# A nanobody against a DUF3775 protein, swap by swap

The target is a DUF3775 domain-containing protein from Tateyamaria, and the sequence used here may be just one domain of it. The site is a surface of helices and adjoining loops that mixes aromatic side chains, charged groups and accessible backbone.

Target sequence: MELEIERAVVAQVVLMGRELERAEAELRGLIDRLDTDEQAELIAIMWVGRGAFEPDDWNEALHTAESEATTPCADYLLGTPHFTDHLEAGMEALGLPLGDDEDALLR

Starting nanobody: QVQLVESGGGLVQPRGSLRLSCAASGFTSSIDIYSWYRQAPGKEREMVSTINLRLGTINYSDSVKGRFTISRDNAKNTVYLHMNSLKPEDTAVYYCNAMAIWDNPWGQGTQVTVSS

The predicted pose of the binder on its target:
């Protein structure tokens, strides 16, 4: 399974999202600089992680994120409770666990 | 469009019990997750419990584990928070949150006060 968004970037979103009091502006900037395909992937990963879509229905999740989004990705994502846990769980369910990527960022 | 109504708050003595209810209406899509949060004066809103209806998982914050139980009435589209062994530290406004695919509305909150 291949994503347009890099695993290291997803890991960075997760780690910054756990420190929003100090990292919110930087995280919003990071998300806003992603292209629309990558933003849709973040949303779809979160949905897989919370169980809204099965991992096998990835293309449906991605299409829904691409076609139905009406708010800026950063606003939606940061406004979703526990979005970082959902992102981690989604990556794990897709066979792309973030453990090593997060460890590399925490050095 | 989606509405959540909390009820069941009130004044209770230490080591007492309360049951909070969160009734959901107006949904056009299924709800994935119900959550209870609370906010004490001067503090940030904090997670108390979640129930994930898609994955079948339940989580509690460390501060309430063993004392609070989240449950769901399938027939009534209602989620409950059963609070036992209440402490003055549990005094807060308790909020229900529901997460559907694009909407994550909050209720208006219900006050729980545990007298000291």
């Amino acid at each position: 399974m291949e994503l347009e968004i890099e695993r290291a970037v997803v890991a960075q979103v997760v780690l910054m999202g756990r420190e929003l009091e100090r990292a919110e502006a930087e995280l919003r900037g990071l998300i806003d600089r992603l292209d629309t395909d990558e933003q849709a992937e973040l949303i779809a990963i979160m949905w897989v992680g919370r169980g809204a879509f099965e991992p096998d229905d990835w293309n449906e999740a991605l299409h829904t994120a691409e076609s139905e989004a009406t708010t800026p990705c950063a606003d939606y994502l940061l406004g979703t409770p526990h979005f970082t846990d959902h992102l981690e769980a989604g990556m794990e369910a897709l066979g792309l666990p973030l453990g090593d990527d997060e460890d590399a960022l925490l050095r | 469009q989606v509405q959540l109504v909390e009820s069941g708050g009130g004044l209770v003595q230490p080591r007492g019990s309360l049951r909070l209810s969160c009734a959901a209406s107006g949904f056009t899509s299924s709800i994935d997750i119900y959550s209870w949060y609370r906010q004490a004066p001067g503090k940030e809103r904090e997670m108390v419990s979640t129930i994930n209806l898609r994955l079948g998982t339940i989580n509690y914050s460390d501060s309430v584990k063993g004392r609070f139980t989240i449950s769901r009435d399938n027939a009534k589209n209602t989620v409950y928070l059963h609070m036992n062994s209440l402490k003055p530290e549990d005094t807060a406004v308790y909020y229900c949150n529901a997460m559907a695919i694009w909407d994550n509305p909050w209720g208006q909150g219900t006050q729980v006060t545990v007298s000291s």

Residues are numbered sequentially along each chain, so nanobody positions do not follow a standard antibody scheme. Every structure here is predicted, and every statement about binding rests on a calculation over those structures rather than on a measurement.

In the starting model, the nanobody's first two binding loops, CDR1 and CDR2, meet target Arg50, Gly51 and Ala52, where a helix gives way to a loop. The third, CDR3, also reaches Arg50, along with target Trp47, Tyr76 and their neighbors. Each mutant is made from the best design so far, called the template, and is compared with it.

## CDR3 and its neighboring loops

The first mutant combines Leu55Ile with Ile101Val, and predicted affinity decreases sharply. In the template, Leu55 of CDR2 rests against target Arg50 and Gly51. Ile101 of CDR3 lies against target Trp47 and Phe53, while its backbone hydrogen-bonds to Arg50 and Tyr76. The mutant cannot be placed reliably on the target, so its contacts are unknown. Moving a branch at 55 or removing a carbon at 101 might loosen a close fit, but the two effects cannot be separated.

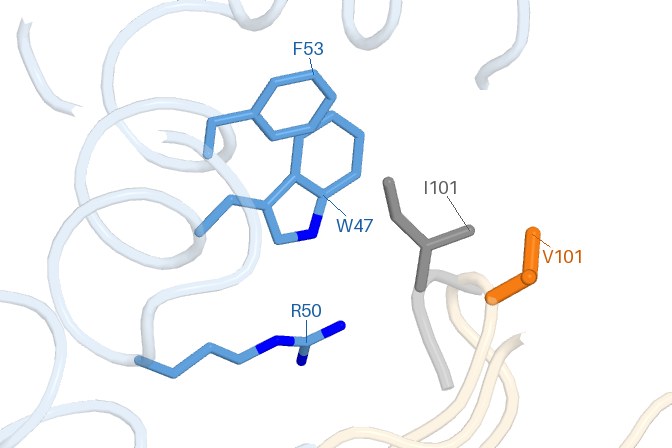
Ile101Val is laid onto the template's pose near target Trp47, Arg50 and Phe53, with the old side chain gray, the new one orange and the target's residues blue. Each close-up shows one of several predicted models, with close polar atoms joined by dashes; the text follows the consensus of the predictions, so the two can differ.

Asp32Ser together with Ile101Glu gives a large predicted loss. Asp32 of CDR1 forms a salt bridge with target Arg50 and touches Ala52, and serine has no charge to sustain that bridge. Glutamate at 101 would put a carboxylate against the aromatic rings of target Trp47 and Phe53, where shedding its water is likely to be costly. Either swap could explain why no dependable complex emerges.

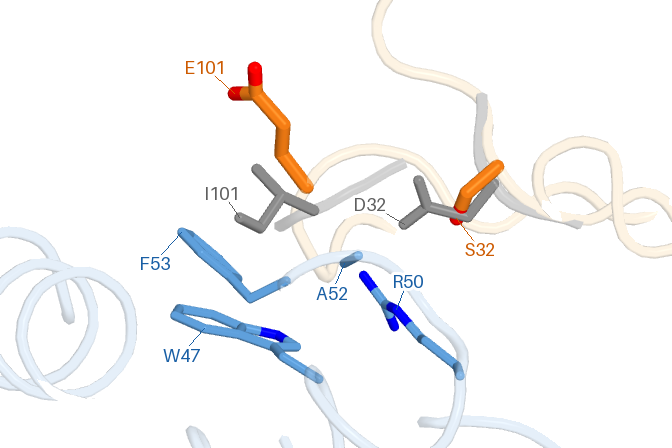
Ile101Glu and Asp32Ser are overlaid on the template's pose with target Trp47, Arg50, Ala52 and Phe53.

Asn104Thr, on its own, is expected to reduce affinity greatly. Asn104 of CDR3 hydrogen-bonds to the backbone of target Gly79, whereas the threonine mutant has no trustworthy placement. Threonine is also polar, but it is shorter and branches close to the main chain, so it plausibly cannot reach where the amide does.

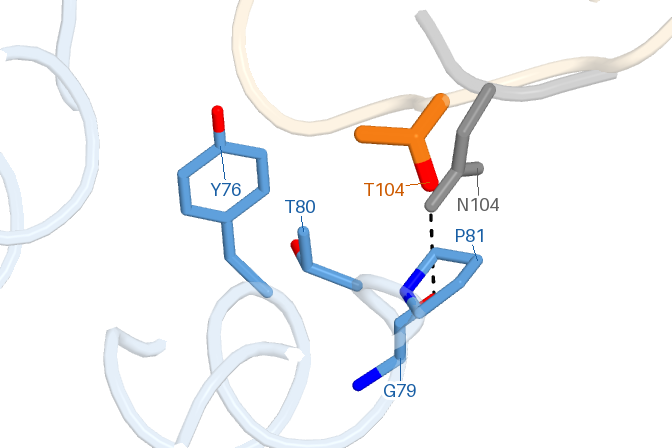
Asn104Thr is shown with target Tyr76, Gly79, Thr80 and Pro81.

## CDR2 at the end of a target helix

Arg54Lys is expected to enhance affinity. Binder Arg54 lies against target Gly51 and Ala52, and lysine keeps only the contact with Gly51. Both side chains are long and positive, with a compact amine replacing the broad guanidinium group. No new interaction appears, so the contacts do not explain the gain. Lys54 is carried forward in the template.

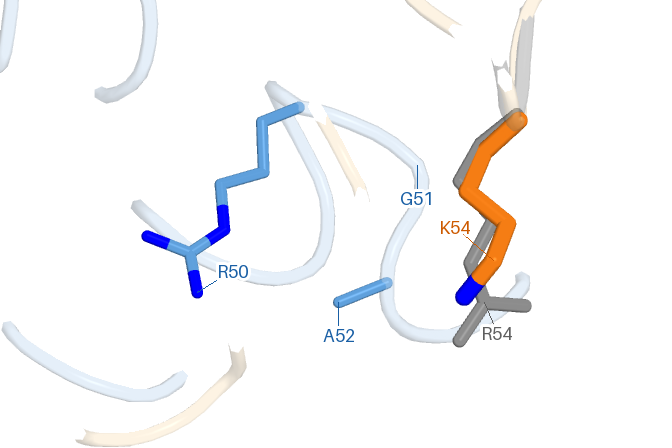
Arg54Lys appears beside target Arg50, Gly51 and Ala52.

Asn52Asp is strongly disfavored by the calculation. Binder Asn52 hydrogen-bonds to the backbone of target Arg50, and with aspartate the bound arrangement becomes uncertain. An acid near an arginine can look attractive, but the partner here is the main chain. If asparagine donates its hydrogen bond to a backbone carbonyl, a charged aspartate has no hydrogen to offer in its place.

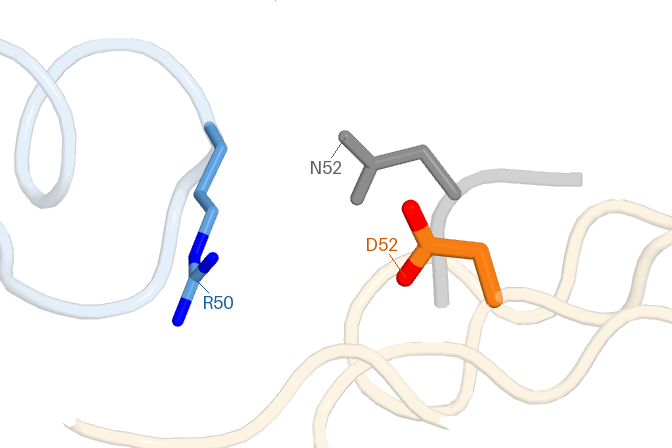
Asn52Asp is drawn next to target Arg50.

## The base of CDR3 and the loops around target Arg50

With Asn97Asp, predicted affinity decreases steeply. Asn97, at the base of CDR3, only grazes target Pro81, and the mutant yields no reliable model of the complex. So light a contact does not account for the result. The new charge may be poorly accommodated or may disturb the loop's shape, though both ideas are conjecture.

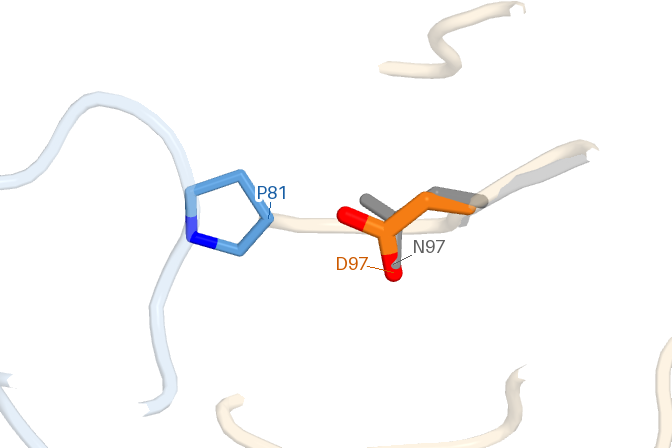
Asn97Asp is superimposed on the template's pose near target Pro81.

Pairing Leu55Asp with Ile101Thr brings a large predicted loss. In the template, Leu55 covers target Arg50 and Gly51, and the Ile101 side chain meets target Trp47 and Phe53. Both swaps trade a hydrophobic side chain for a smaller, more polar one, and the nanobody no longer settles convincingly on the site. Lost nonpolar packing is a reasonable explanation, although neither swap is tested alone.

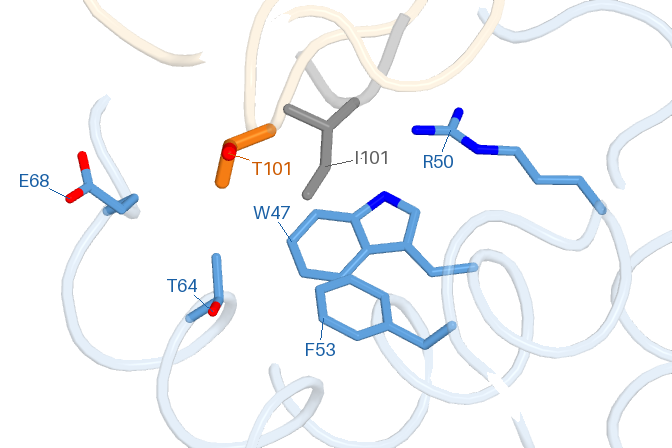
Ile101Thr is shown among target Trp47, Arg50, Phe53, Thr64 and Glu68.

Lys54Asn plus Ala100Asp is expected to reduce affinity substantially. Binder Lys54 touches target Gly51, and Ala100 of CDR3 uses its backbone to hydrogen-bond to target Arg50. The mutant's position is too uncertain to read new contacts. Aspartate could make the same backbone bond in principle, but a larger, charged side chain may not fit where the chains come so close. Shortening and neutralizing residue 54 may also contribute.

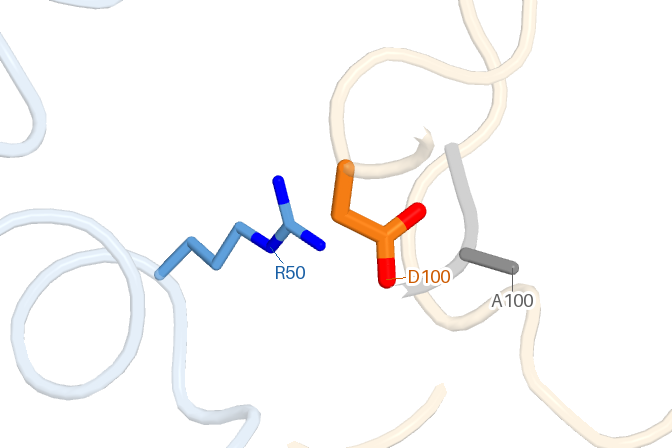
Ala100Asp is laid onto the template's pose beside target Arg50.

The calculation strongly disfavors Asp32Gly combined with Asn97Gly. These swaps remove the side chain that pairs with target Arg50 and the one that brushes target Pro81, and no well-defined complex remains. Glycine also makes a backbone more flexible, so the loss could reflect the missing salt bridge, looser loops or both.

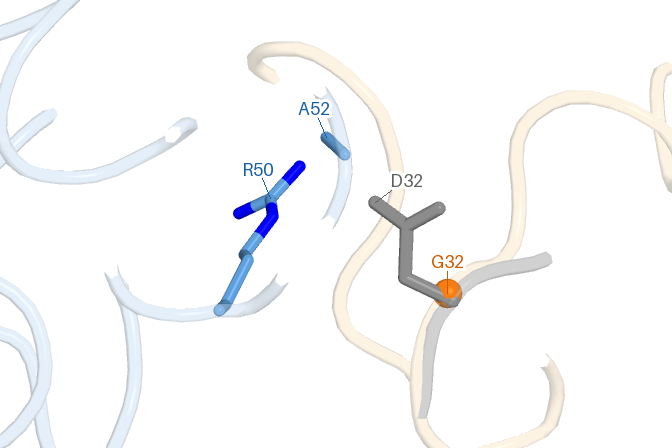
Asp32Gly is overlaid on the template's pose with target Arg50 and Ala52.

Asn52Ser produces a large predicted loss. The template's hydrogen bond from Asn52 to the backbone of target Arg50 is again at stake, and again the mutant lacks a credible placement. Serine can donate a hydrogen bond but has less reach. Read alongside Asn52Asp, this suggests that the position needs both the length and the donor group of asparagine.

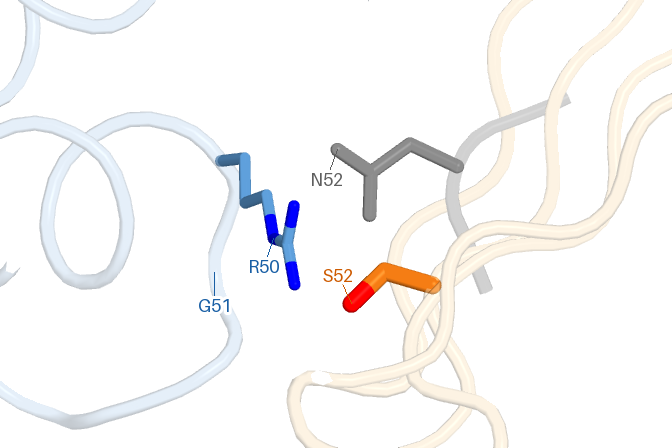
Asn52Ser appears with target Arg50 and Gly51.

## The middle of CDR3, from target Trp47 to Pro81

When Ile33Leu accompanies Trp102Tyr, predicted affinity decreases markedly. Ile33 of CDR1 makes only glancing contact with target Arg50 and His86. Binder Trp102, by contrast, nestles among target Ile43, Trp47, Ala65, Glu68, Ala69 and Tyr76, and hydrogen-bonds to Glu68. The mutant cannot be positioned with confidence. Tyrosine's smaller ring is the likelier cause, since it would fill this space differently, but a role for Leu33 is not excluded.

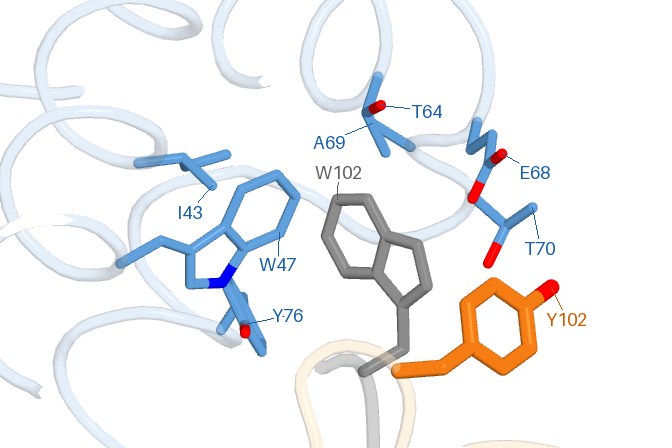
Trp102Tyr is superimposed on the template's pose among target Ile43, Trp47, Thr64, Glu68, Ala69, Thr70 and Tyr76.

Ile101Leu with Asp103Glu gives a predicted gain. Leu101 still lies against target Trp47 and keeps backbone hydrogen bonds to Arg50 and Tyr76, but it gives up isoleucine's contact with Phe53 and its backbone bond to Trp47. Binder residue 103 has no lasting contact with the target as either acid. The contacts therefore offer no clear reason for the gain. Leucine's different branching may sit more comfortably, or glutamate may help the loop indirectly. Both swaps join Lys54 in the template.

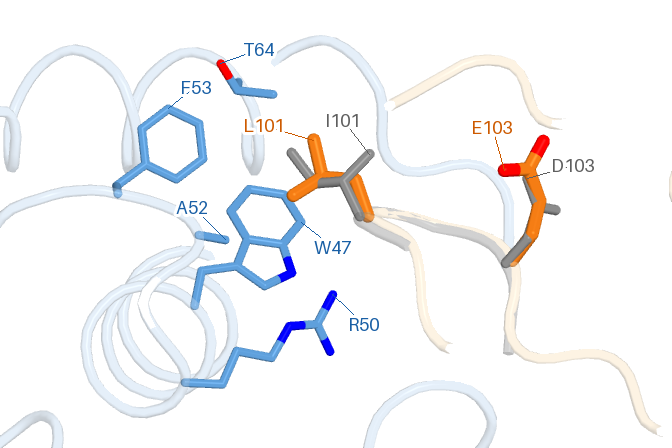
Ile101Leu and Asp103Glu are shown with target Trp47, Arg50, Ala52, Phe53 and Thr64.

Asn52Gln together with Met99Tyr is expected to reduce affinity greatly. Binder Asn52 still bonds to the backbone of target Arg50, while Met99 of CDR3 lies against target Arg50, Thr80 and Pro81. Glutamine keeps the amide but moves it farther out, and tyrosine replaces a flexible chain with a bulky ring. Crowding at either position could be why the calculation finds no convincing complex.

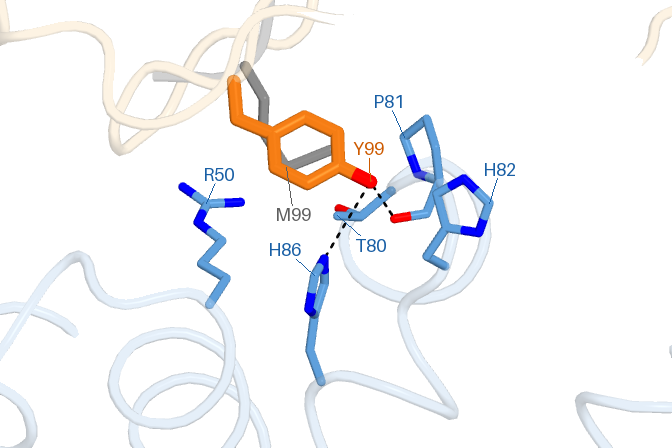
Met99Tyr is drawn with target Arg50, Thr80, Pro81, His82 and His86.

With Thr28Ile and Met99Glu, predicted affinity increases. Residue 28 of CDR1 makes no persistent target contact before or after. Glu99 preserves methionine's packing against target Thr80 and Pro81, forms a salt bridge with Arg50 and hydrogen-bonds to His86. Its methylene groups can supply the packing while its carboxylate serves the polar partners, which makes it the likelier source of the gain, although this pair does not isolate it.

The surroundings shift too. Binder Asp32 and Ile33 now press against target Arg50, and Ala100 gains a backbone hydrogen bond to target Tyr76. Binder Leu101 loses its backbone bonds to target Arg50 and Tyr76, and Trp102 loses its hydrogen bond to target Glu68. Ile28 and Glu99 both enter the template.

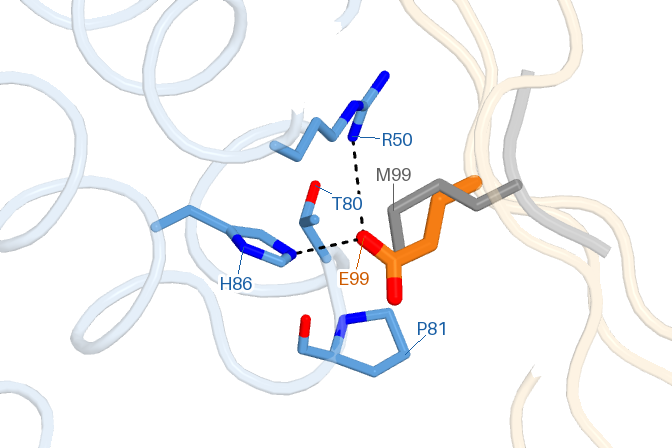
Met99Glu appears among target Arg50, Thr80, Pro81 and His86.

Lys54Leu plus Leu101Phe is heavily disfavored by the calculation. Leu54 touches target Ala52 as well as Gly51, and Phe101 reaches beyond target Trp47 to Phe53 and Thr64. Elsewhere, binder Trp102 gains a backbone hydrogen bond to target Thr71, framework Glu44 is no longer close to the like-charged target Glu21, and binder Leu55 loses contact with target Arg50. Most of this sounds helpful, so the contacts explain the loss poorly. The larger ring may shift the fit, or lysine's charge may be missed. Touching more of the target does not guarantee higher predicted affinity.

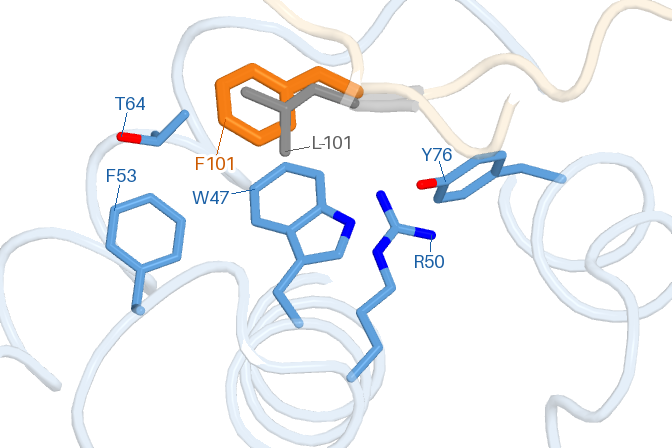
Leu101Phe is shown with target Trp47, Arg50, Phe53, Thr64 and Tyr76.

## Binder positions 99 and 54, near target Arg50 and Gly51

Combining Lys54Asp with Glu99Met leads to a large predicted loss. Methionine cannot replace Glu99's salt bridge to target Arg50 and is a poor hydrogen-bond partner for His86, while Asp54 reverses the charge beside target Gly51. The mutant has no reliable bound arrangement. Earlier templates do form a defined complex with Met99, which hints that Asp54 shares the responsibility.

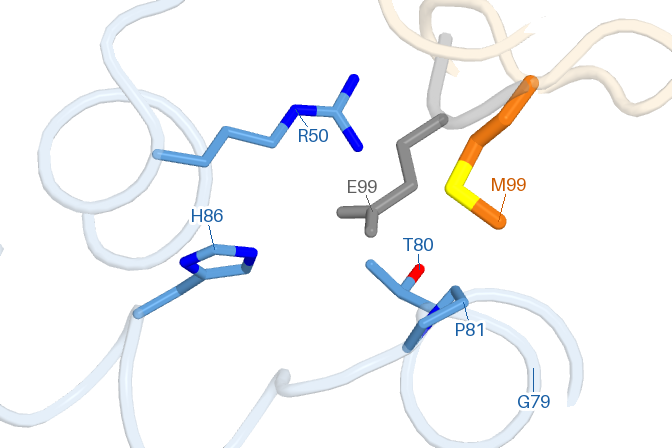
Glu99Met is drawn beside target Arg50, Gly79, Thr80, Pro81 and His86.

Glu99Asp is expected to reduce affinity. Aspartate keeps the charge but is shorter by a methylene group, and it only skims target Arg50, Thr80 and Pro81, without the salt bridge or the hydrogen bond to His86. Binder Asn104 also loses its hydrogen bonds to the backbone of target Tyr76 and Gly79, although framework Glu44 is no longer near target Glu21. This single swap suggests that an acid at 99 needs glutamate's reach to engage its partners.

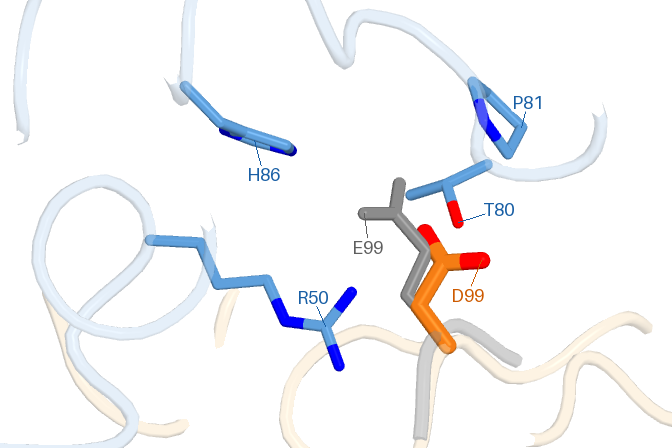
Glu99Asp appears with target Arg50, Thr80, Pro81 and His86.

Lys54Arg leaves predicted affinity essentially unchanged. Either side chain rests against target Gly51, and binder Leu101 picks up a contact with target Glu68. The template keeps Lys54. Because lysine is favored over arginine in the starting design but ties with it here, its advantage appears to depend on the rest of the sequence.

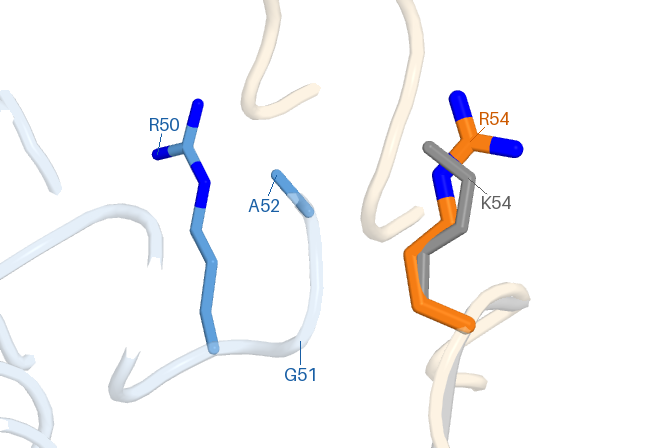
Lys54Arg is shown next to target Arg50, Gly51 and Ala52.

## The whole interface

The best design carries Thr28Ile, Arg54Lys, Met99Glu, Ile101Leu and Asp103Glu. It shows a large predicted gain over the starting nanobody, and its interface is modelled with confidence.

Final nanobody: QVQLVESGGGLVQPRGSLRLSCAASGFISSIDIYSWYRQAPGKEREMVSTINLKLGTINYSDSVKGRFTISRDNAKNTVYLHMNSLKPEDTAVYYCNAEALWENPWGQGTQVTVSS

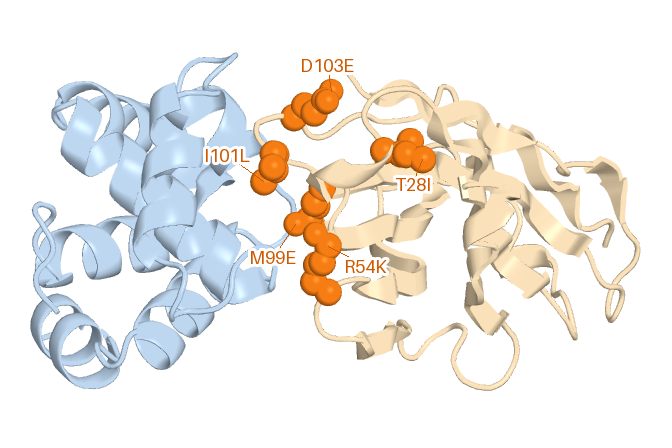
The final complex is shown with the target pale blue, the binder pale orange and the side chains that differ from the start as orange spheres.

The predictions favor a binder that surrounds target Arg50 with complementary chemistry. Binder Asp32 and Glu99 form salt bridges with it, Ile33 and Leu55 supply nonpolar packing, Asn52 bonds to its backbone, and Ala100 bonds to it through the nanobody's own backbone. Single swaps support an acid of glutamate's length at 99, where it also reaches target His86, and asparagine over aspartate or serine at 52. The case for an acid at 32, leucine at 55 and a small residue at 100 rests on paired swaps and is less certain.

At the aromatic part of the site, the favored design places Leu101 against target Trp47 and the large ring of Trp102 among target Ile43, Trp47, Tyr76 and their neighbors, though these positions too are varied only in pairs. Binder Asn104 hydrogen-bonds to target Thr80 and to the backbone of Tyr76 and Gly79, and its amide is strongly preferred to threonine. At 54, beside target Gly51, a long positive side chain serves well. Ile28 and Glu103 have no demonstrated role of their own, and the like-charge approach of framework Glu44 to target Glu21 remains untested.

The predictions argue against shortening the acid at 99, replacing the amides at 52 and 104, or adding negative charge at 97. More tentatively, they disfavor acids at 54, 55 and 100, a smaller ring at 102, and smaller, polar or aromatic residues at 101. What they favor is close nonpolar packing at target Trp47, amides that meet the target's backbone, and negative charge placed where it can reach the side chain of Arg50.